Editing a minibinder against a cupin type-2 domain-containing protein

Target, a cupin type-2 domain-containing protein from Actinomycetota: MRRLGREQAARRAGRLHTSWDDLELVNTPRGTRTTFLLDRAIGYQASGITMAMFEIAPGRAQSMHRHPGEAWLYVVEGEGHSYLGTEPEGGTDHRWRKGDLIVVDHFLWHQHFNDSAEHTAKVVRIHMFDSLLETMRALCDPLVLFEEPPTAVRDSQAGDPTTVDWPALERPTWP

Starting binder: MTSKEKAKIVADNSNNPEQFAMFAVVVFKDMGVSKEEAFEILKEVMEELGFSDDDKEDTLDDLERFIEDYYN

Structure prediction before any mutation:
């Protein structure tokens, strides 16, 4: 209420639109490259939601992790699968392709894999608790908040994104 | 800051019992709070902040569920 009331007023004054022309993808420590679509970092005010698009190189994966906060992943391009589990192993795998949605519930270990040997996968992630996650970054060790699995599991499939020859982002033309 | 002080900050920034319990359990694990102590601290926080009986019950139910998932 107190913090959220001030945030509501600021949302109306903040950024309201992100264009394909604005997108600049950067490498992540999780083996992907990413750009924000909706986030405080690009001028939006916290509403408890953040969105990013990330890319996974052919035959690679985003490194495994878990965190508080539900996330929704919508597949914009490509094909692959996602691991979801209460443990780093022994959970369930879910195949996906363009147009599919994956829901990652709170605290589930998850990892997203590009199953194409040739094509980059593109996924939009929506995370619903961004404003409280910002508070939590001030209260907690980042490695407790965004927890990584044992080193062998974490490193096995993500790869170094700096070694990837990333294709240019295909931008739609205006009619 | 103590675990209790941090939990009060989480409460002030949460919209509902589930969100509060979810992020409180992260604080408690970070601080090395035992499962049993986590329940006691959260009860104290909710009492001091004047949570309704329904919200207290919902928060504690959510805490139990998140501890099972997260403290392993």

Every structure here, like the effect of every edit, is inferred by computation rather than measured.

1. Should the binder carry K to A at position 6, D to E at position 12 and F to T at position 23, its predicted affinity falls below that of the baseline, the best design so far, which here is the starting binder. Binder F23, in helix 2, rests against a hydrophobic patch of target P68, F129, L132, L133 and M136. Binder K6 touches target L139 and hydrogen-bonds to its backbone, while D12 has no stable partner. The mutant cannot be placed reliably on the target. A small, polar threonine probably covers the patch poorly, though losing the lysine may also matter. The edits are dropped.

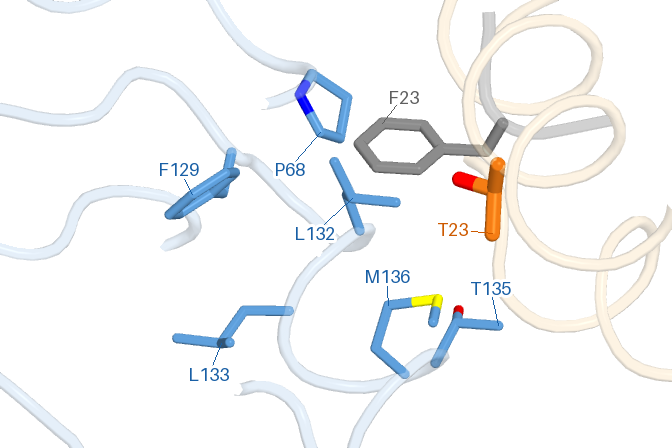
F to T at binder position 23, near target P68, F129, L132 and M136, with the old side chain gray, the new one orange and target residues blue. The close-ups each come from a single predicted structure, whose polar contacts are dashed; the text goes by what most predictions agree on, which may be fewer bonds.

2. Predicted affinity after N to D at position 13 and K to P at position 29 stands far below that of the baseline. Binder N13 only grazes target R3, L132 and T135, while binder K29 forms a salt bridge with target E147 and lies near the like-charged R66. The mutant has no dependable bound structure. Proline removes the charge and may distort helix 2, but its effect cannot be separated from the aspartate's. Neither edit is kept.

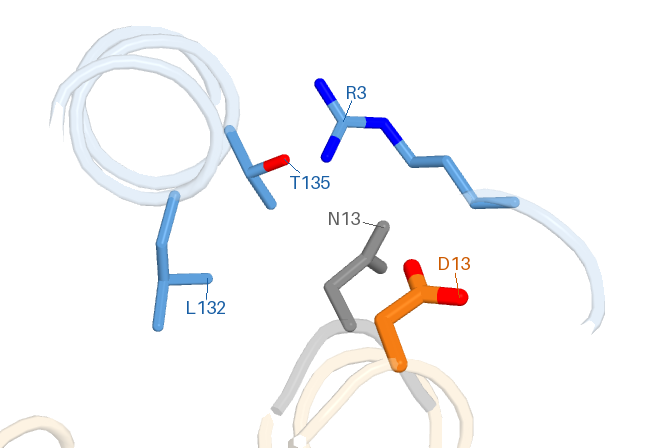
N to D at binder position 13, overlaid on the earlier design's pose, with target R3, L132 and T135.

3. In silico, the mutant with N to W at position 16 and M to E at position 22 improves on the baseline's affinity. In the binder's loop, N16 has no regular partner, whereas W16 leans on target M128. Binder E22 keeps the methionine's packing against target P68, H106 and F107, gives up F129, and adds hydrogen bonds to H106 and the G69 backbone. This spot seems to offer donors that a carboxylate can use much better than methionine. Binder Q19 also gains a hydrogen bond to the target's M128 backbone. Either edit could drive the gain, and both enter the baseline.

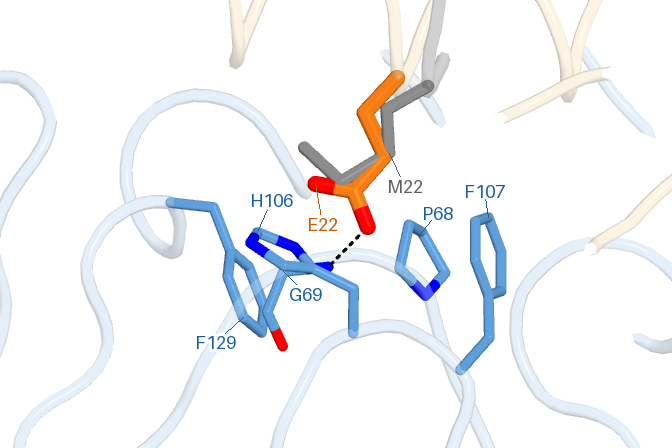
M to E at binder position 22, with target P68, G69, H106, F107 and F129.

4. The entry with V to F at position 26 and D to L at position 69 is a predicted improvement on the baseline. Binder V26 touches target P68, F107, M136 and L145, and the larger F26 exchanges M136 for C140 and V144. In the binder's helix 4, D69 makes no lasting contact, but L69 lies against target H106. Both edits plausibly bury more nonpolar surface, and both are carried forward.

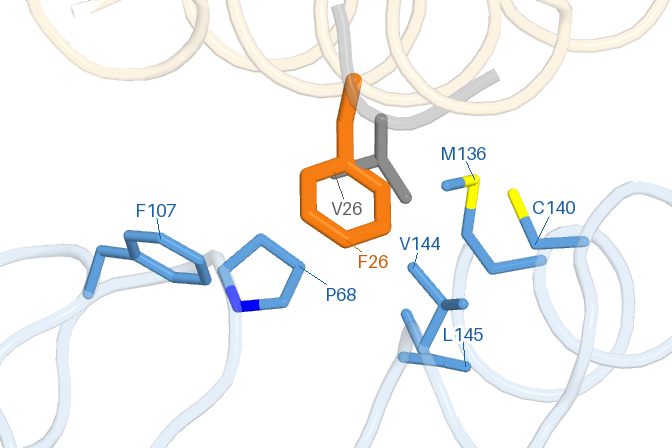
V to F at binder position 26, with target P68, F107, M136, C140, V144 and L145.

5. For the mutant with D to G at position 12, N to D at position 15 and F to I at position 26, computed affinity is lower than the baseline's. Binder G12 forfeits the salt bridge that D12 now makes with target R3. Binder D15 hydrogen-bonds to the target's G48 backbone, where N15 bonds to target S131. Binder I26 regains target M136 but loses F107, C140 and V144, suggesting that a branched aliphatic side chain lacks the ring's reach. Any of these changes could contribute, and the baseline stays.

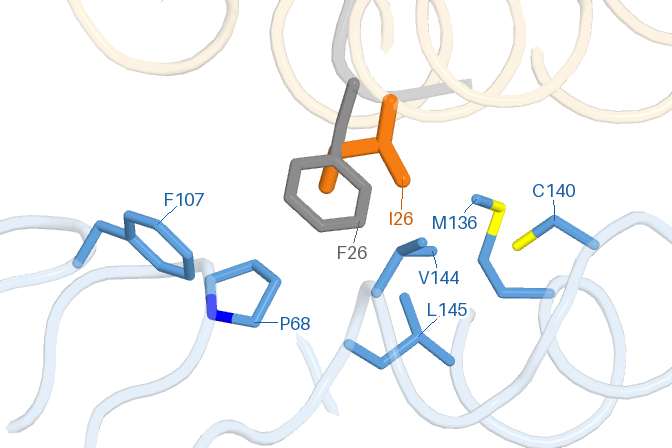
F to I at binder position 26, with target P68, F107, M136, C140, V144 and L145.

6. With E to D at position 22 and D to S at position 30 on the binder, modelled binding is sharply down against the baseline. Binder E22 hydrogen-bonds to target G69 and H106, and binder D30 sits against target C140. The mutant's placement is too uncertain to show new contacts. Aspartate keeps the charge but is one methylene shorter, so it may fail to reach both partners, although the serine could also be responsible. Both edits are discarded.

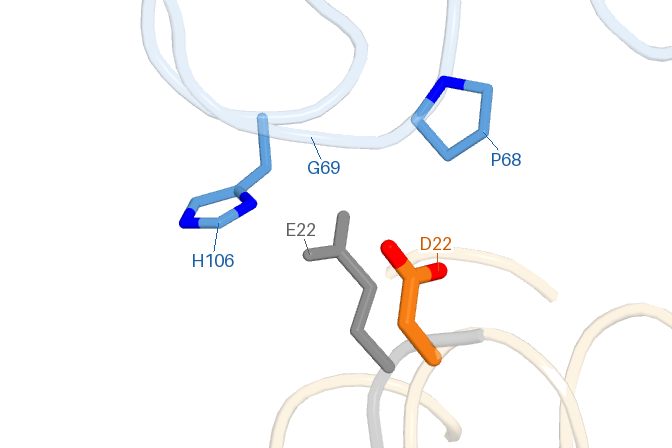
E to D at binder position 22, overlaid on the earlier design's pose, with target P68, G69 and H106.

7. Should the binder carry K to R at position 29 and R to Y at position 65, its affinity is expected to hold roughly steady. Binder K29 has no consistent partner in this baseline, and R29 merely comes near the like-charged target R66. Binder R65 just brushes target H106, and Y65 makes no firm contact. Little appears to be gained or lost, and the baseline is unchanged.

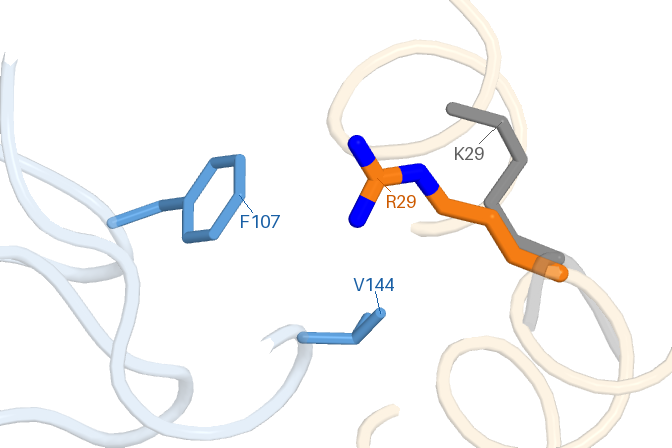
K to R at binder position 29, with target F107 and V144.

8. Predicted affinity after Q to L at position 19, E to K at position 22 and F to L at position 26 stands far below that of the baseline. In the baseline, binder Q19 hydrogen-bonds to the target's M128 backbone, E22 bonds to target G69 and H106, and F26 spans the patch from target P68 to V144. No trustworthy complex emerges for the mutant. It removes an amide, reverses a charge and loses a ring along one helix, so the damage may well be shared. None of the edits is kept.

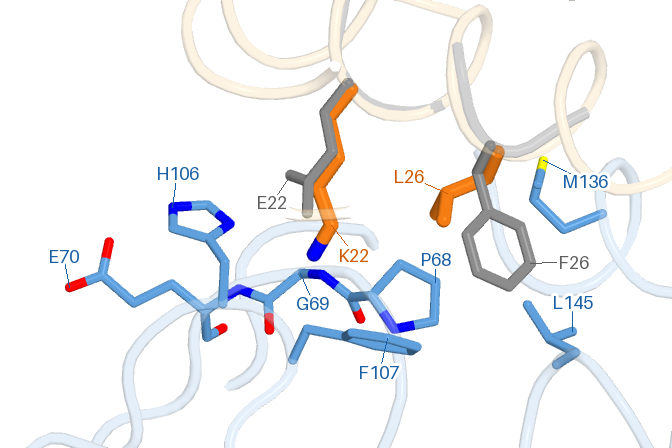
F to L at binder position 26 and E to K at position 22, overlaid on the earlier design's pose, with target P68, G69, H106, F107 and L145.

9. In silico, the mutant with N to Q at position 15, E to L at position 18 and L to A at position 63 gains affinity over the baseline. Binder Q15 stays against target G48, adds packing with G5 and Q8, and hydrogen-bonds to Q8 in place of S131. Its extra methylene may be what brings the target's N-terminal segment within reach. Binder L18 grazes target H106, where E18 has no regular contact, and position 63 engages nothing in either form. Binder Q19 also gains a bond to the target's G48 backbone. No edit is tested alone, and all three join the baseline.

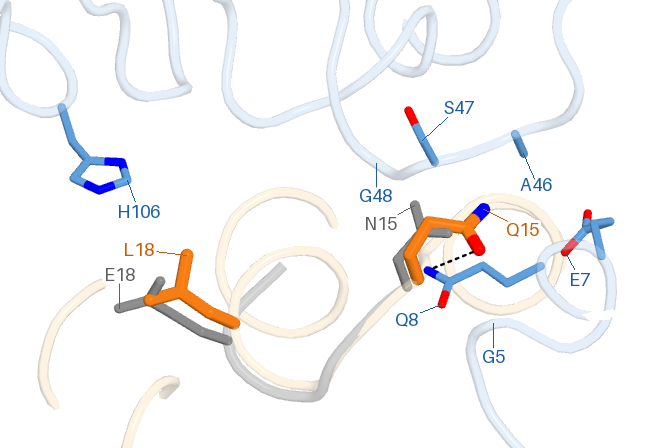
N to Q at binder position 15 and E to L at position 18, with target G5, Q8, G48 and H106.

10. The entry with K to R at position 29 and D to Y at position 62 is a predicted regression from the baseline. Binder R29 skims target F107 and V144, where K29 has no stable partner, and neither D62 nor Y62 engages the target. Elsewhere, binder N13 gains a hydrogen bond to target T135, and binder F23 loses target G69. These small shifts do not explain the decline. The edits are dropped.

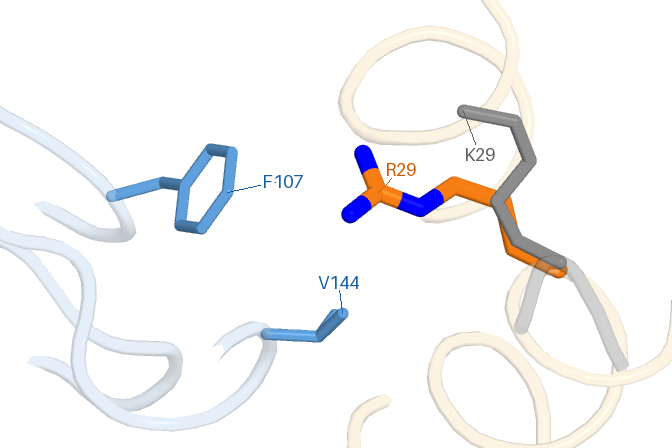
K to R at binder position 29, beside target F107 and V144.

11. For the mutant with E to D at position 48 and R to Y at position 65, computed affinity is far lower than the baseline's. Binder R65 now forms a salt bridge with target D105, which tyrosine cannot replace. That may be why the same edit is tolerated in mutant 7, where there is no bridge to lose. Binder position 48 has no lasting contact either way, but an indirect effect is possible, since helix 1 also shifts its contacts: K6 loses its bond to target L139 and I9 its packing there. The baseline stands.

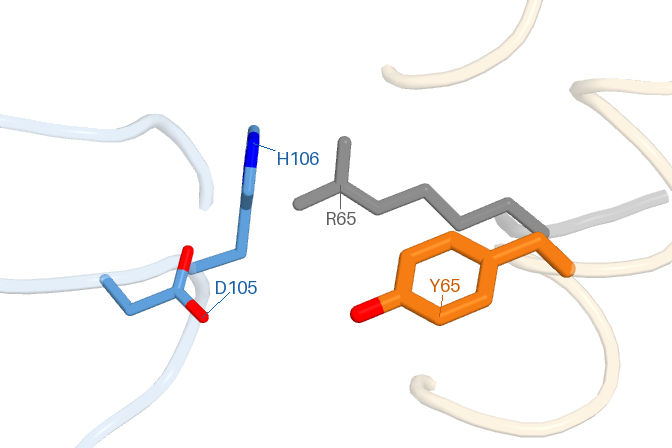
R to Y at binder position 65, with target D105 and H106.

12. With K to I at position 6 and F to R at position 23 on the binder, modelled binding is steeply down against the baseline. Isoleucine cannot supply the side-chain hydrogen bond from binder K6 to target L139. Arginine brings a charge to the spot where binder F23 meets the nonpolar target F129, L132 and M136. The mutant has no reliable placement, so these explanations are inferences. As in mutant 1, the two positions change together and cannot be judged separately. Neither edit is kept.

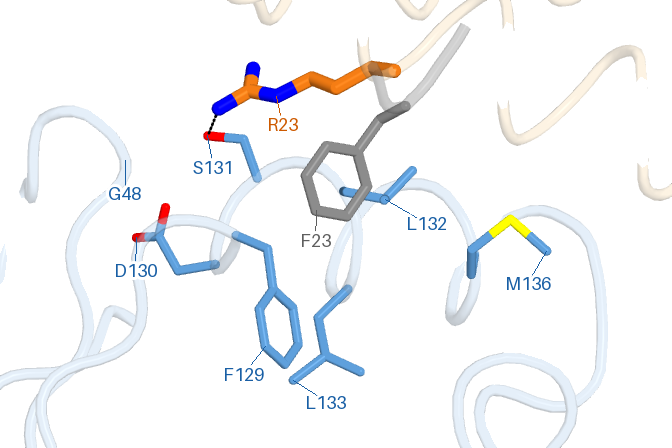
F to R at binder position 23, with target F129, L132, L133 and M136.

13. Should the binder carry K to R at position 29 and Y to L at position 71, its predicted affinity rises. Unlike the lysine, binder R29 settles against target F107, despite the like charge of target R66 nearby. Binder position 71 has no persistent contact before or after. Arginine often pairs well with an aromatic ring, but R29 also appears in the neutral mutant 7 and the poorer mutant 10, so the gain may depend on L71 or on the combination. Both edits enter the baseline.

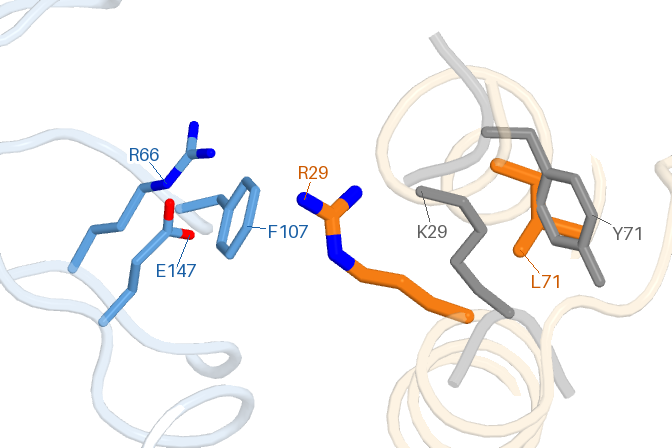
K to R at binder position 29 and Y to L at position 71, with target R66, F107 and E147.

14. Predicted affinity after I to L at position 9, N to K at position 13 and Y to E at position 70 stands far below that of the baseline. Binder L9 keeps the contact with target L139, and K13 trades a backbone hydrogen bond to target S131 for a salt bridge with target E7. Binder Y70 covers target P68 and F107, whereas E70 leaves P68 and hydrogen-bonds to H106, from which binder R65 and L69 both withdraw. The new polar contacts apparently fail to repay the lost packing along helix 4. The edits are discarded.

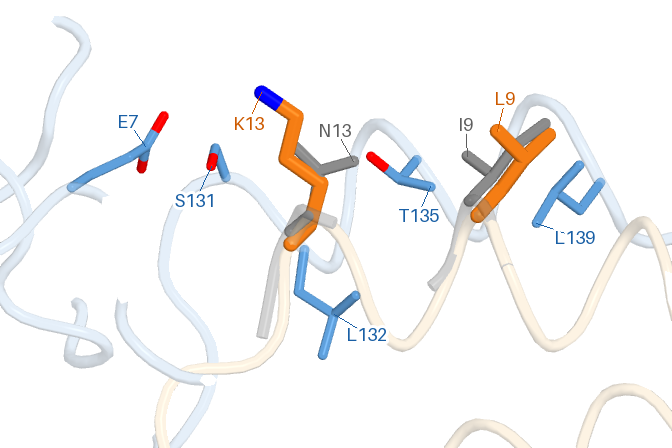
N to K at binder position 13 and I to L at position 9, with target E7, S131, L132, T135 and L139.

15. In silico, the mutant with Q to K at position 19, F to L at position 26 and L to F at position 49 declines greatly in affinity relative to the baseline. Binder L26 retains target P68 and M136 but loses F107, V144 and L145, again suggesting that this patch suits a ring. Binder K19 bonds to the target's backbone at M128 instead of G48, and F49 loses the contact of L49 with target R3. The binder's loop also gives up its hydrogen bonds to target G5 and Q8. Several losses probably add up, and the baseline is retained.

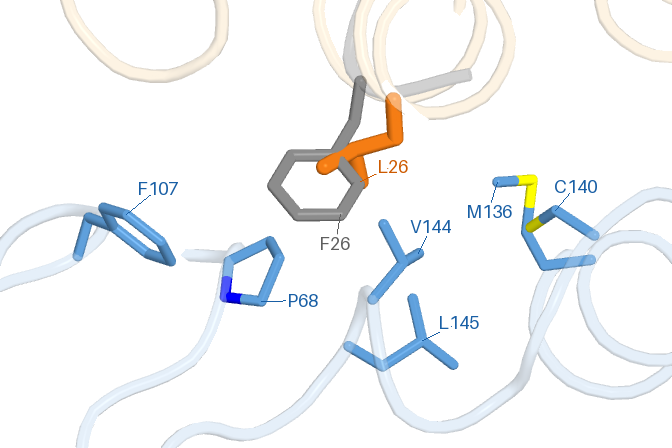
F to L at binder position 26, with target P68, F107, M136, V144 and L145.

16. The entry with P to N at position 17 and K to P at position 35 is a large predicted regression from the baseline. Binder P17 begins helix 2 and rests on target L4, while binder K35 has no regular partner. The mutant's bound position is uncertain. Losing one proline may loosen the loop and its nonpolar contact, and adding another may disturb helix 3. Neither edit is kept.

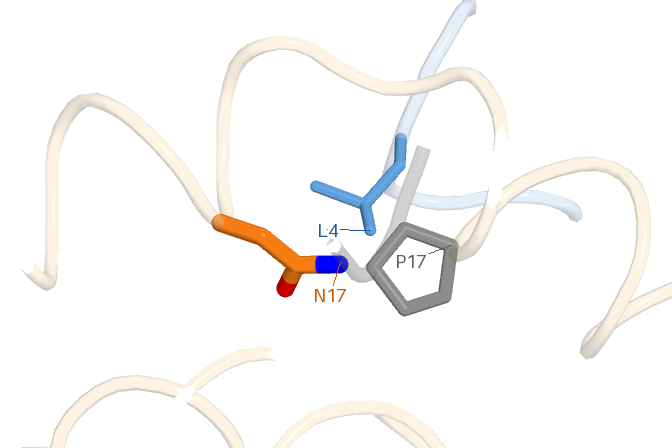
P to N at binder position 17, overlaid on the earlier design's pose, with target L4.

The best design is mutant 13, which also carries the edits of mutants 3, 4 and 9. It is predicted to bind far better than the starting binder, and its interface is modelled with confidence.

Final binder: MTSKEKAKIVADNSQWPLQFAEFAVFVFRDMGVSKEEAFEILKEVMEELGFSDDDKEDTLDDAERFIELYLN

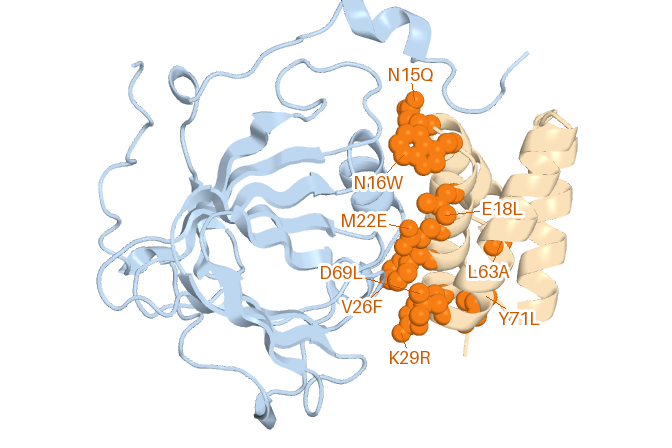
The whole final complex, with the target pale blue, the binder pale orange and the side chains that differ from the start as orange spheres.

The predictions favor a binder whose helix 2 lays two aromatic rings on the target's hydrophobic surface: F23 against target P68, F129, L132 and M136, and F26 against target P68, F107, M136, V144 and L145. Beside them, they favor a glutamate at binder position 22 to hydrogen-bond with target G69 and H106, and a glutamine at position 19 to bond with the target's backbone.

Around this core, the favored binder loop offers Q15 to target Q8 and W16 to target M128, followed by P17 on target L4. In helix 1, binder K6 and I9 hold target L139. In helix 4, binder R65 supplies a positive charge for target D105, while L69 and Y70 supply bulky side chains around target H106 and F107.

The predictions disfavor polar or charged residues at binder position 23, smaller aliphatic ones at 26, a shorter or positive side chain at 22, an acid at 70, loss of the salt bridge at 65, and new prolines in helices. Because every mutant combines edits, each of these preferences is an inference from grouped changes.